Design review of a minibinder against an Oscillatoriales Rpn family protein

The target is an Rpn family recombination-promoting nuclease/putative transposase from Oscillatoriales, possibly just one domain of it.

Target sequence: MLNLLETIVLAKLPQMSRQELEAMFGVDDLRKTRFAQELKLEAKLETVPQLLKEGFSVEKIANILQLNVEQVLQFINTLN

Starting binder: SLEELIEKAAEELVEESGGDEDDLFERYYEIRWYFEAVVKASGGSRETLRRLLRIARRIYRIALKKLRERQ

Modelled complex:
Amino acid sequence: MLNLLETIVLAKLPQMSRQELEAMFGVDDLRKTRFAQELKLEAKLETVPQLLKEGFSVEKIANILQLNVEQVLQFINTLN
Amino acid sequence: SLEELIEKAAEELVEESGGDEDDLFERYYEIRWYFEAVVKASGGSRETLRRLLRIARRIYRIALKKLRERQ
């Protein structure tokens, strides 16, 4: 998987080299970095409106996204 | 070609998910986070990020179709 993603990135960011990319974003670093974890939360929450439209309950949405129900509810409240 | 890369990535995404749609969705978001992090670190444009996220969504939609067809 990672090699395919690197190839896609390099096609769209030609100023990057594969060596630079791997030095900054190793597989282990991507999954475990605090930065990646913060982005993961924001990206999960961006799907909430679509999941609500599909008829999923807040509890189901939280389970699918591996979030607390409170986190999902807080995000929904910011949409109002 | 980009289309070949997208198809191969979708196939690998299905295999990595183990046949679970919830896990497939989580794997898709890991791809999105990777693209966001790389663009941010490289100083890439918002346009470049939008194109990469569209590619990530295409990978996911193809993978989801493949997963459902196996059922």
């Amino acid at each position: 998987m990672l090699n395919l993603l690197e190839t896609i990135v390099l096609a769209k960011l030609p100023q990057m080299s594969r060596q630079e990319l791997e030095a900054m974003f190793g597989v282990d670093d991507l999954r475990k970095t605090r930065f990646a974890q913060e982005l993961k939360l924001e990206a999960k929450l961006e799907t909430v409106p679509q999941l609500l439209k599909e008829g999923f309950s807040v509890e189901k949405i939280a389970n699918i996204l591996q979030l607390n129900v409170e986190q999902v509810l807080q995000f929904i409240n910011t949409l109002n | 070609s980009l289309e070949e890369l997208i198809e191969k990535a979708a196939e690998e995404l299905v295999e990595e998910s183990g046949g679970d749609e919830d896990d497939l969705f989580e794997r898709y978001y890991e791809i999105r986070w990777y693209f966001e992090a790389v663009v941010k670190a490289s100083g890439g444009s918002r346009e470049t990020l939008r194109r990469l996220l569209r590619i990530a969504r295409r990978i996911y939609r193809i993978a989801l179709k493949k997963l459902r067809e196996r059922q």

Every structure and every effect on binding described here is a model's prediction, presumably a reasonable guess, and none has been measured.

The first mutant carries E36->I, S42->I and L52->Q, and ranks lower than the starting binder, which remains the incumbent, or best design so far. Originally, binder E36 sits near the like-charged target E46, while binder S42 and L52 rest against target M16 and K12. The mutant cannot be placed on the target with confidence, so the cause is unclear.

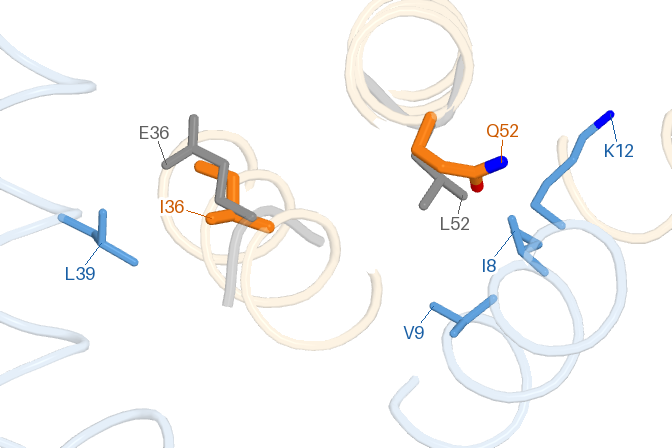
L52->Q and E36->I overlaid on the earlier pose near target I8, V9, K12 and L39, with old side chains gray, new ones orange and target residues blue. Each close-up shows one of several predicted models, with close polar atoms joined by dashes; the text goes by what most predictions agree on, which may be fewer bonds.

With S42->D and L52->M, the binder ranks about level with the incumbent, which is kept. Binder D42 adds target L13 to its M16 contact, and binder M52 adds target V9 to K12. The pose shifts, parting binder E36 from target E46 but breaking the hydrogen bond from binder E26 to target Q66. Gains and losses may cancel.

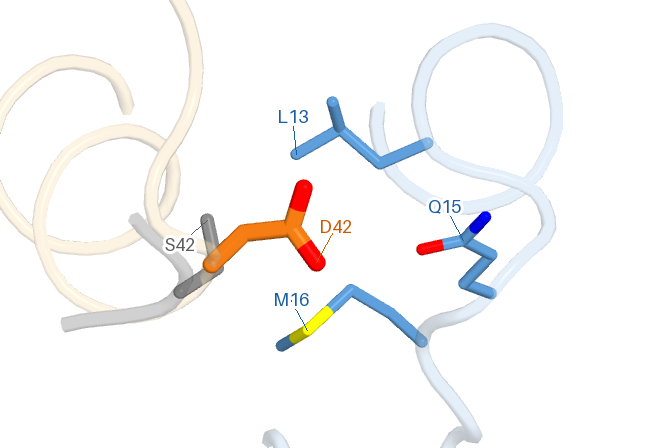
S42->D near target L13, Q15 and M16, with the old binder overlaid on the new pose.

The combination of E12->K, I31->A and F35->M underperforms in silico and is dropped. In the incumbent, binder E12 hydrogen-bonds to the backbone of target M1, binder I31 and F35 cover target L5, and F35 also reaches target V9. No reliable pose emerges, plausibly because a polar anchor and some hydrophobic bulk disappear together.

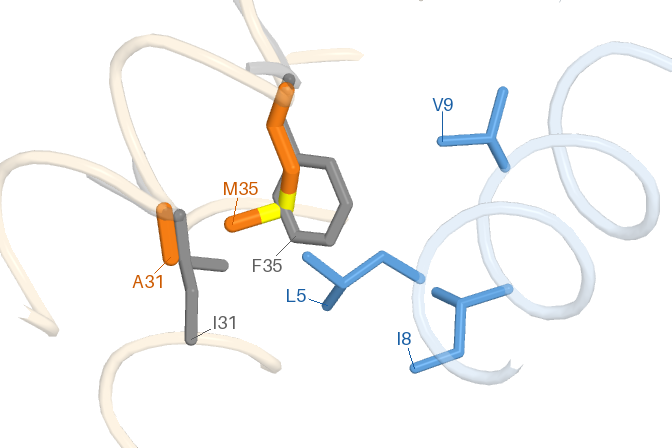
F35->M and I31->A overlaid on the earlier pose near target L5, I8 and V9.

Y34->F with F35->N is predicted to weaken binding, and the incumbent stays. Both sit in the binder's second helix, where Y34 lies against target L2, L5, F25 and L30, and F35 against target L5 and V9. The mutant's placement is uncertain. A polar asparagine seems ill suited to this greasy patch, though losing the tyrosine hydroxyl could also matter.

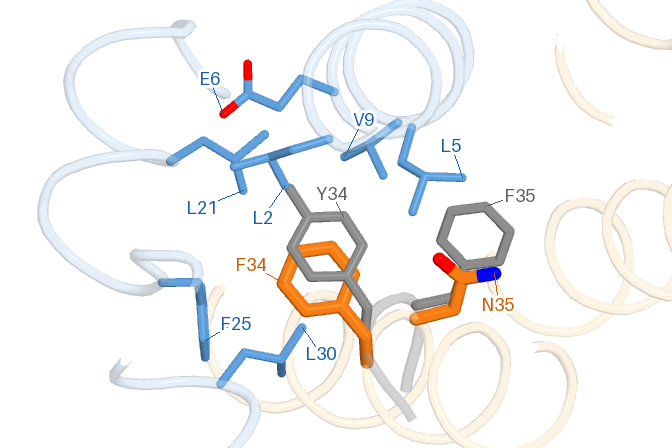
Y34->F and F35->N overlaid on the earlier pose near target L2, L5, V9, F25 and L30.

The mutant with F25->V, R32->M and E36->K ranks far higher and becomes the incumbent. Binder E36 faced a like charge in target E46, whereas K36 forms salt bridges with target E42 and E46. Binder M32 gives up the arginine's salt bridge to that same E46 but still packs against it. The smaller binder V25 keeps target I64 and trades T47 and L65 for L51 and F56, while binder Y28 settles onto target T47 and Q50. Turning repulsion into attraction is an appealing explanation, but no mutation is tested alone.

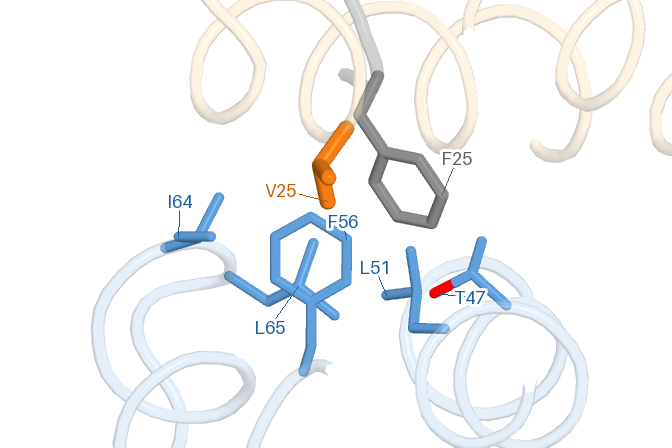
F25->V among target T47, L51, F56, I64 and L65.

For L5->A with K36->L, the predicted effect is strongly negative, and neither is kept. Alanine offers little to target T7 and I8, which binder L5 covers from the first helix, and leucine at binder position 36 cannot pair with target E42 and E46. Either loss might explain why no trustworthy pose is found.

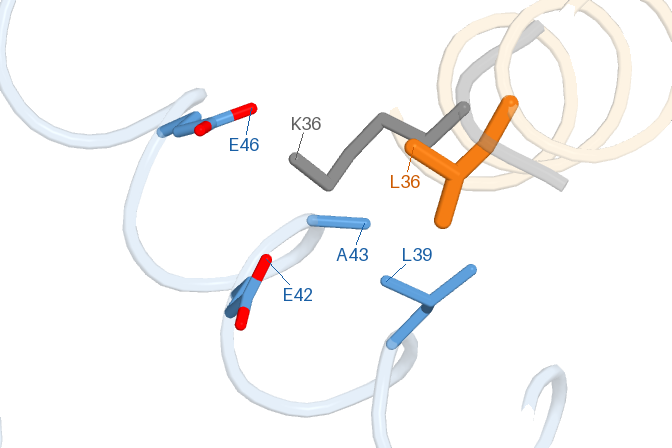
K36->L overlaid on the earlier pose near target L39, E42, A43 and E46.

E12->M with K36->H is far inferior by the score and is discarded. Binder M12 still touches target M1 and L4 but loses the backbone hydrogen bond. Binder H36 stays against target E42 and A43, without the salt bridges, as expected of a shorter, mostly neutral side chain. Packing alone appears insufficient at one or both sites.

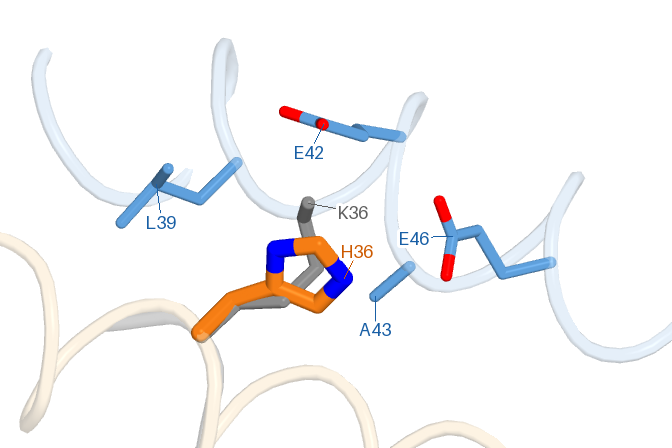
K36->H beside target L39, E42, A43 and E46.

Pairing K36->N with L64->N also ranks far lower, leaving the incumbent in place. The mutations remove the lysine's charge and the leucine that, from the binder's third helix, leans on target E54. The resulting pose is unreliable. Every replacement of binder K36 has fared badly, which suggests that its charge matters, although each came with another mutation.

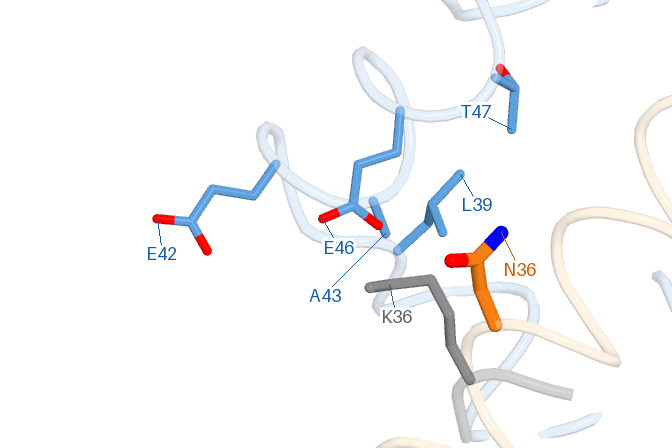
K36->N near target L39, E42, A43, E46 and T47.

Together, A41->F, R57->H and I59->R are predicted to weaken binding greatly and are set aside. Binder A41 touches target M24, but the bulky F41 meets target L30 and F35 instead. Binder H57 gains a hydrogen bond to target Q50, while binder R59 loses the isoleucine's faint contact with target L5 and I8. The binder's first helix also loses contacts with target M1 and T7, perhaps outweighing the new bond.

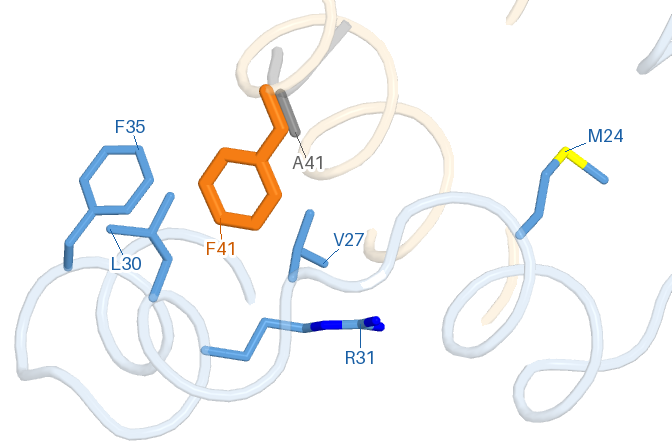
A41->F near target M24, V27, L30, R31 and F35.

W33->F with A37->F outperforms the incumbent in silico and replaces it. Binder A37 touched only target F25, whereas F37 spreads across target M24, F25, L30, F35, A36 and L39. Binder F33 gives up the tryptophan's hydrogen bond to the backbone of target A36 and its contacts with target R31 and A43, but reaches target F25. The pair probably fills this hydrophobic hollow more completely, with the smaller ring perhaps making room for its neighbor.

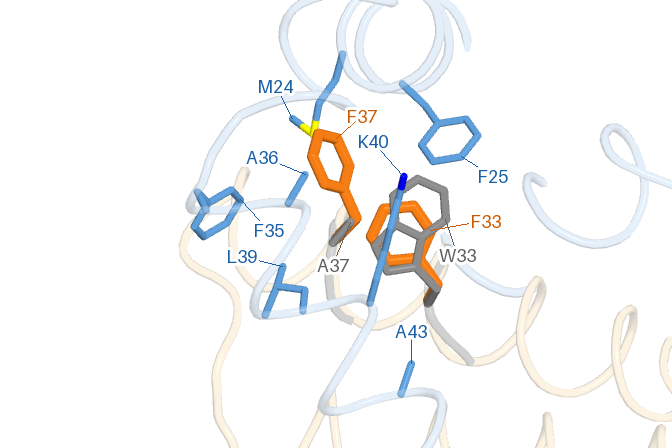
W33->F and A37->F among target M24, F25, F35, A36, L39, K40 and A43.

A mutant combining K8->E, A41->F and Y60->F ranks lower and is not adopted. Each new side chain keeps its predecessor's target partners: L4 for binder E8, M24 for binder F41, and Q50 and L51 for binder F60. These contacts do not explain the decline. Nearby, binder K40 and S42 lose target F35 and M16, possibly through crowding by the ring at position 41.

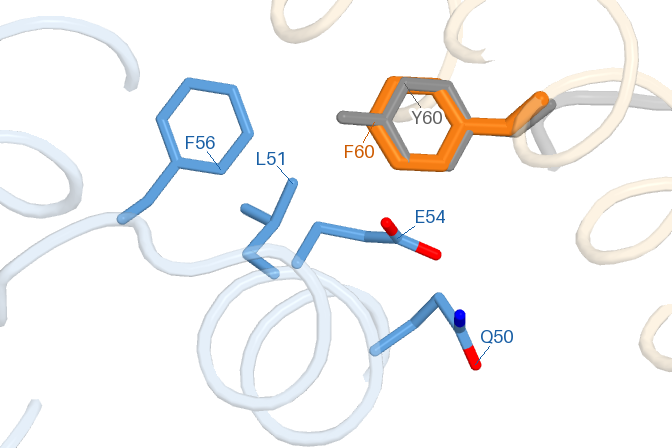
Y60->F beside target Q50, L51, E54 and F56.

The predicted effect of L2->M with V38->K is sharply negative, so the incumbent stands. Binder M2 keeps the leucine's contact with target I8. Binder V38 sits among target V9, L21 and M24, and K38 loses V9 while hydrogen-bonding to the L21 backbone. Binder F33 and Y34 also come away from target F25. Burying a charge in such nonpolar surroundings likely costs more than the bond returns.

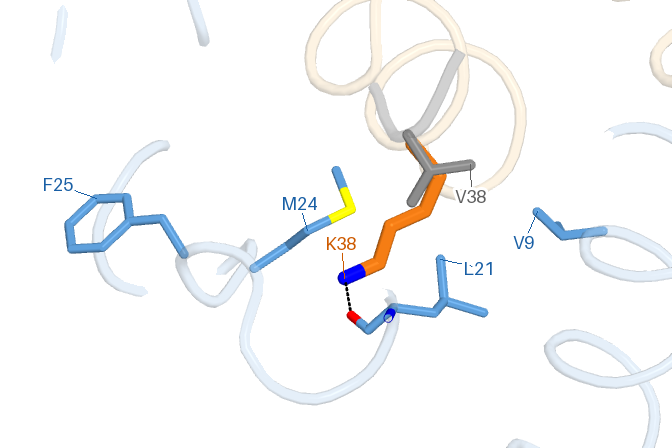
V38->K among target V9, L21, M24 and F25.

With L13->R and L52->I, the binder underperforms badly in silico, and both are dropped. Binder L13 rests on target M1, but R13 only grazes target M16. Binder I52 exchanges target I8 and K12 for V9. The pose shifts and binder L2 and L5 lose target I8, suggesting that one or both original leucines help seat the binder along the target's first helix.

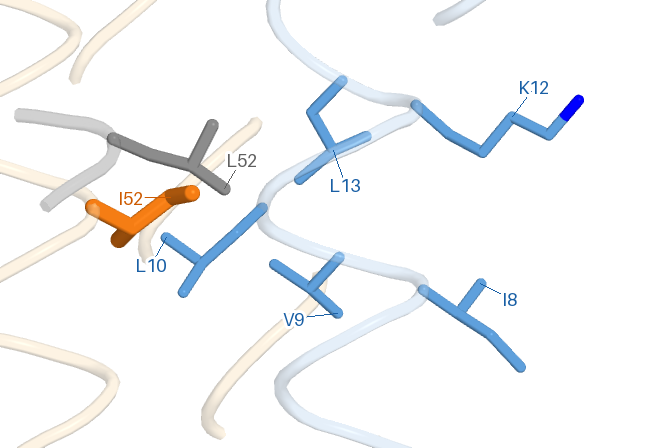
L52->I near target I8, V9, L10, K12 and L13.

L5->K with K40->Y is inferior by the score and is not carried forward. Binder Y40 touches target F35 and L39, just as the lysine does. Binder K5 keeps target T7 but swaps I8 for L4, and binder L52 loses target I8 too. Poorer hydrophobic cover of that isoleucine would fit both this result and the earlier alanine at position 5.

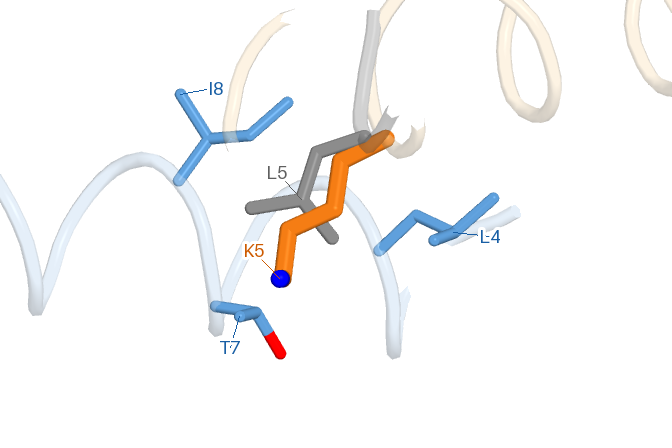
L5->K beside target L4, T7 and I8.

The combination of A9->F, Y28->H and R68->F ranks far below the incumbent and is discarded. It puts a large ring where binder A9 meets target M1, shrinks the binder ring lying on target T47 and Q50, and removes the salt bridge and backbone hydrogen bond from binder R68 to target E54. Without a dependable pose, these possible causes cannot be separated.

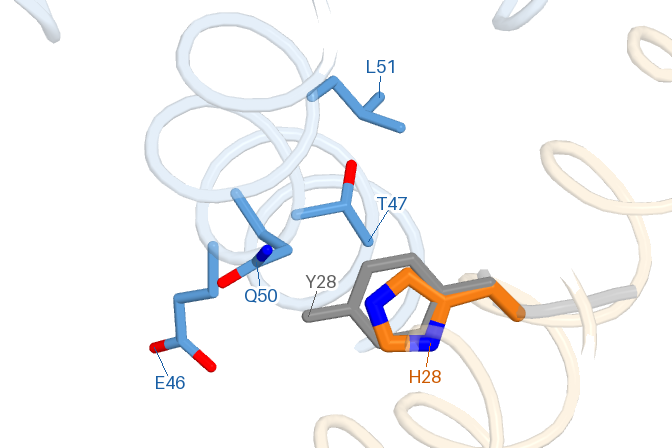
Y28->H overlaid on the earlier pose near target E46, T47, Q50 and L51.

E26->V with Y28->W is predicted to weaken binding substantially, and the incumbent is retained. Binder position 26 only brushes target I64 with either side chain. Binder W28 keeps target Q50 but loses T47, and binder V25, Y29 and F33 each shed a contact. Tyrosine may fit here better than either tryptophan or histidine.

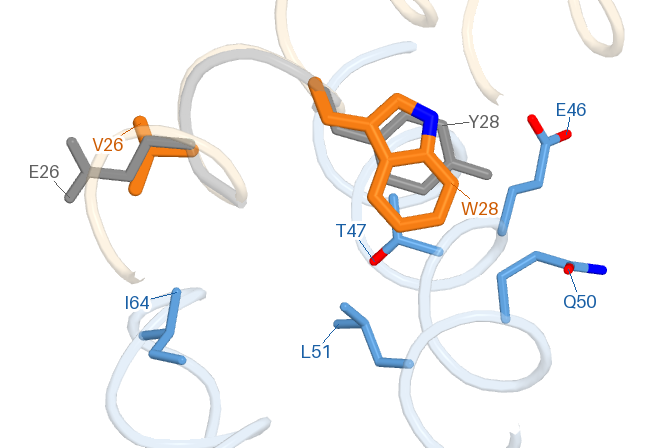
Y28->W and E26->V near target E46, T47, Q50, L51 and I64.

The mutant with E12->D, F33->V and I55->L ranks much lower and is dropped. The shorter binder D12 loses target M1 and L4, hydrogen bond included, and merely skims target P14. Binder V33 retains target K40 but not F25, A36 or L39, and binder L55 moves from target I8 to L10. The pose shifts, plausibly because the shortened side chains no longer reach their partners.

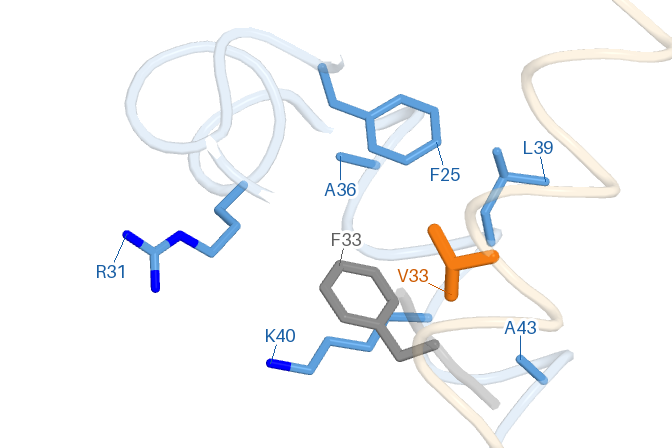
F33->V near target F25, R31, A36, L39, K40 and A43.

The best design overall carries F25->V, R32->M, W33->F, E36->K and A37->F. It ranks far higher than the starting binder, and its interface is predicted with confidence.

Final binder: SLEELIEKAAEELVEESGGDEDDLVERYYEIMFYFKFVVKASGGSRETLRRLLRIARRIYRIALKKLRERQ

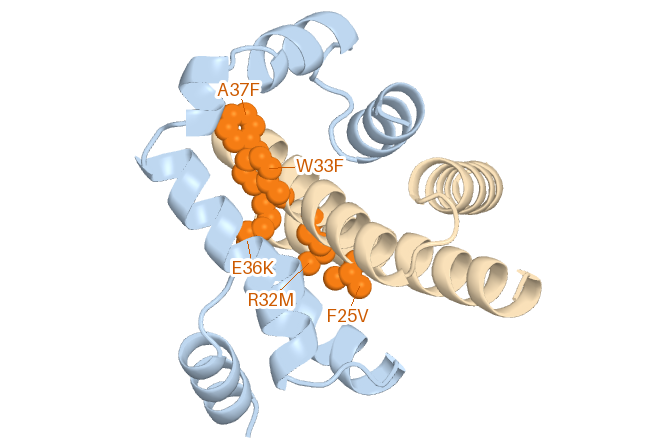
The final complex, with the target pale blue, the binder pale orange and side chains that differ from the start as orange spheres.

The predictions favor a largely hydrophobic second helix on the binder, although mutations always came in groups and single-position preferences remain inferences. Binder F33 and F37 supply rings for the hollow around target F25, A36 and L39, while binder Y34, F35 and V38 cover the patch formed by target L5, V9, L21 and M24. Further along the target, a compact binder V25 suits target L51, F56 and I64, and binder Y28 suits target T47 and Q50. Leucines at binder positions 5, 13 and 52 are favored along the target's N-terminal stretch.

Among polar contacts, the predictions most consistently favor lysine at binder position 36, facing target E42 and E46, in a design with methionine at position 32. They also support keeping binder E12 on the backbone of target M1 and, more tentatively, binder R68 on target E54. They argue against an acidic or neutral residue at binder position 36, a charge at 5, 13 or 38, a smaller side chain in place of F33 or F35, and a bulky ring at 41.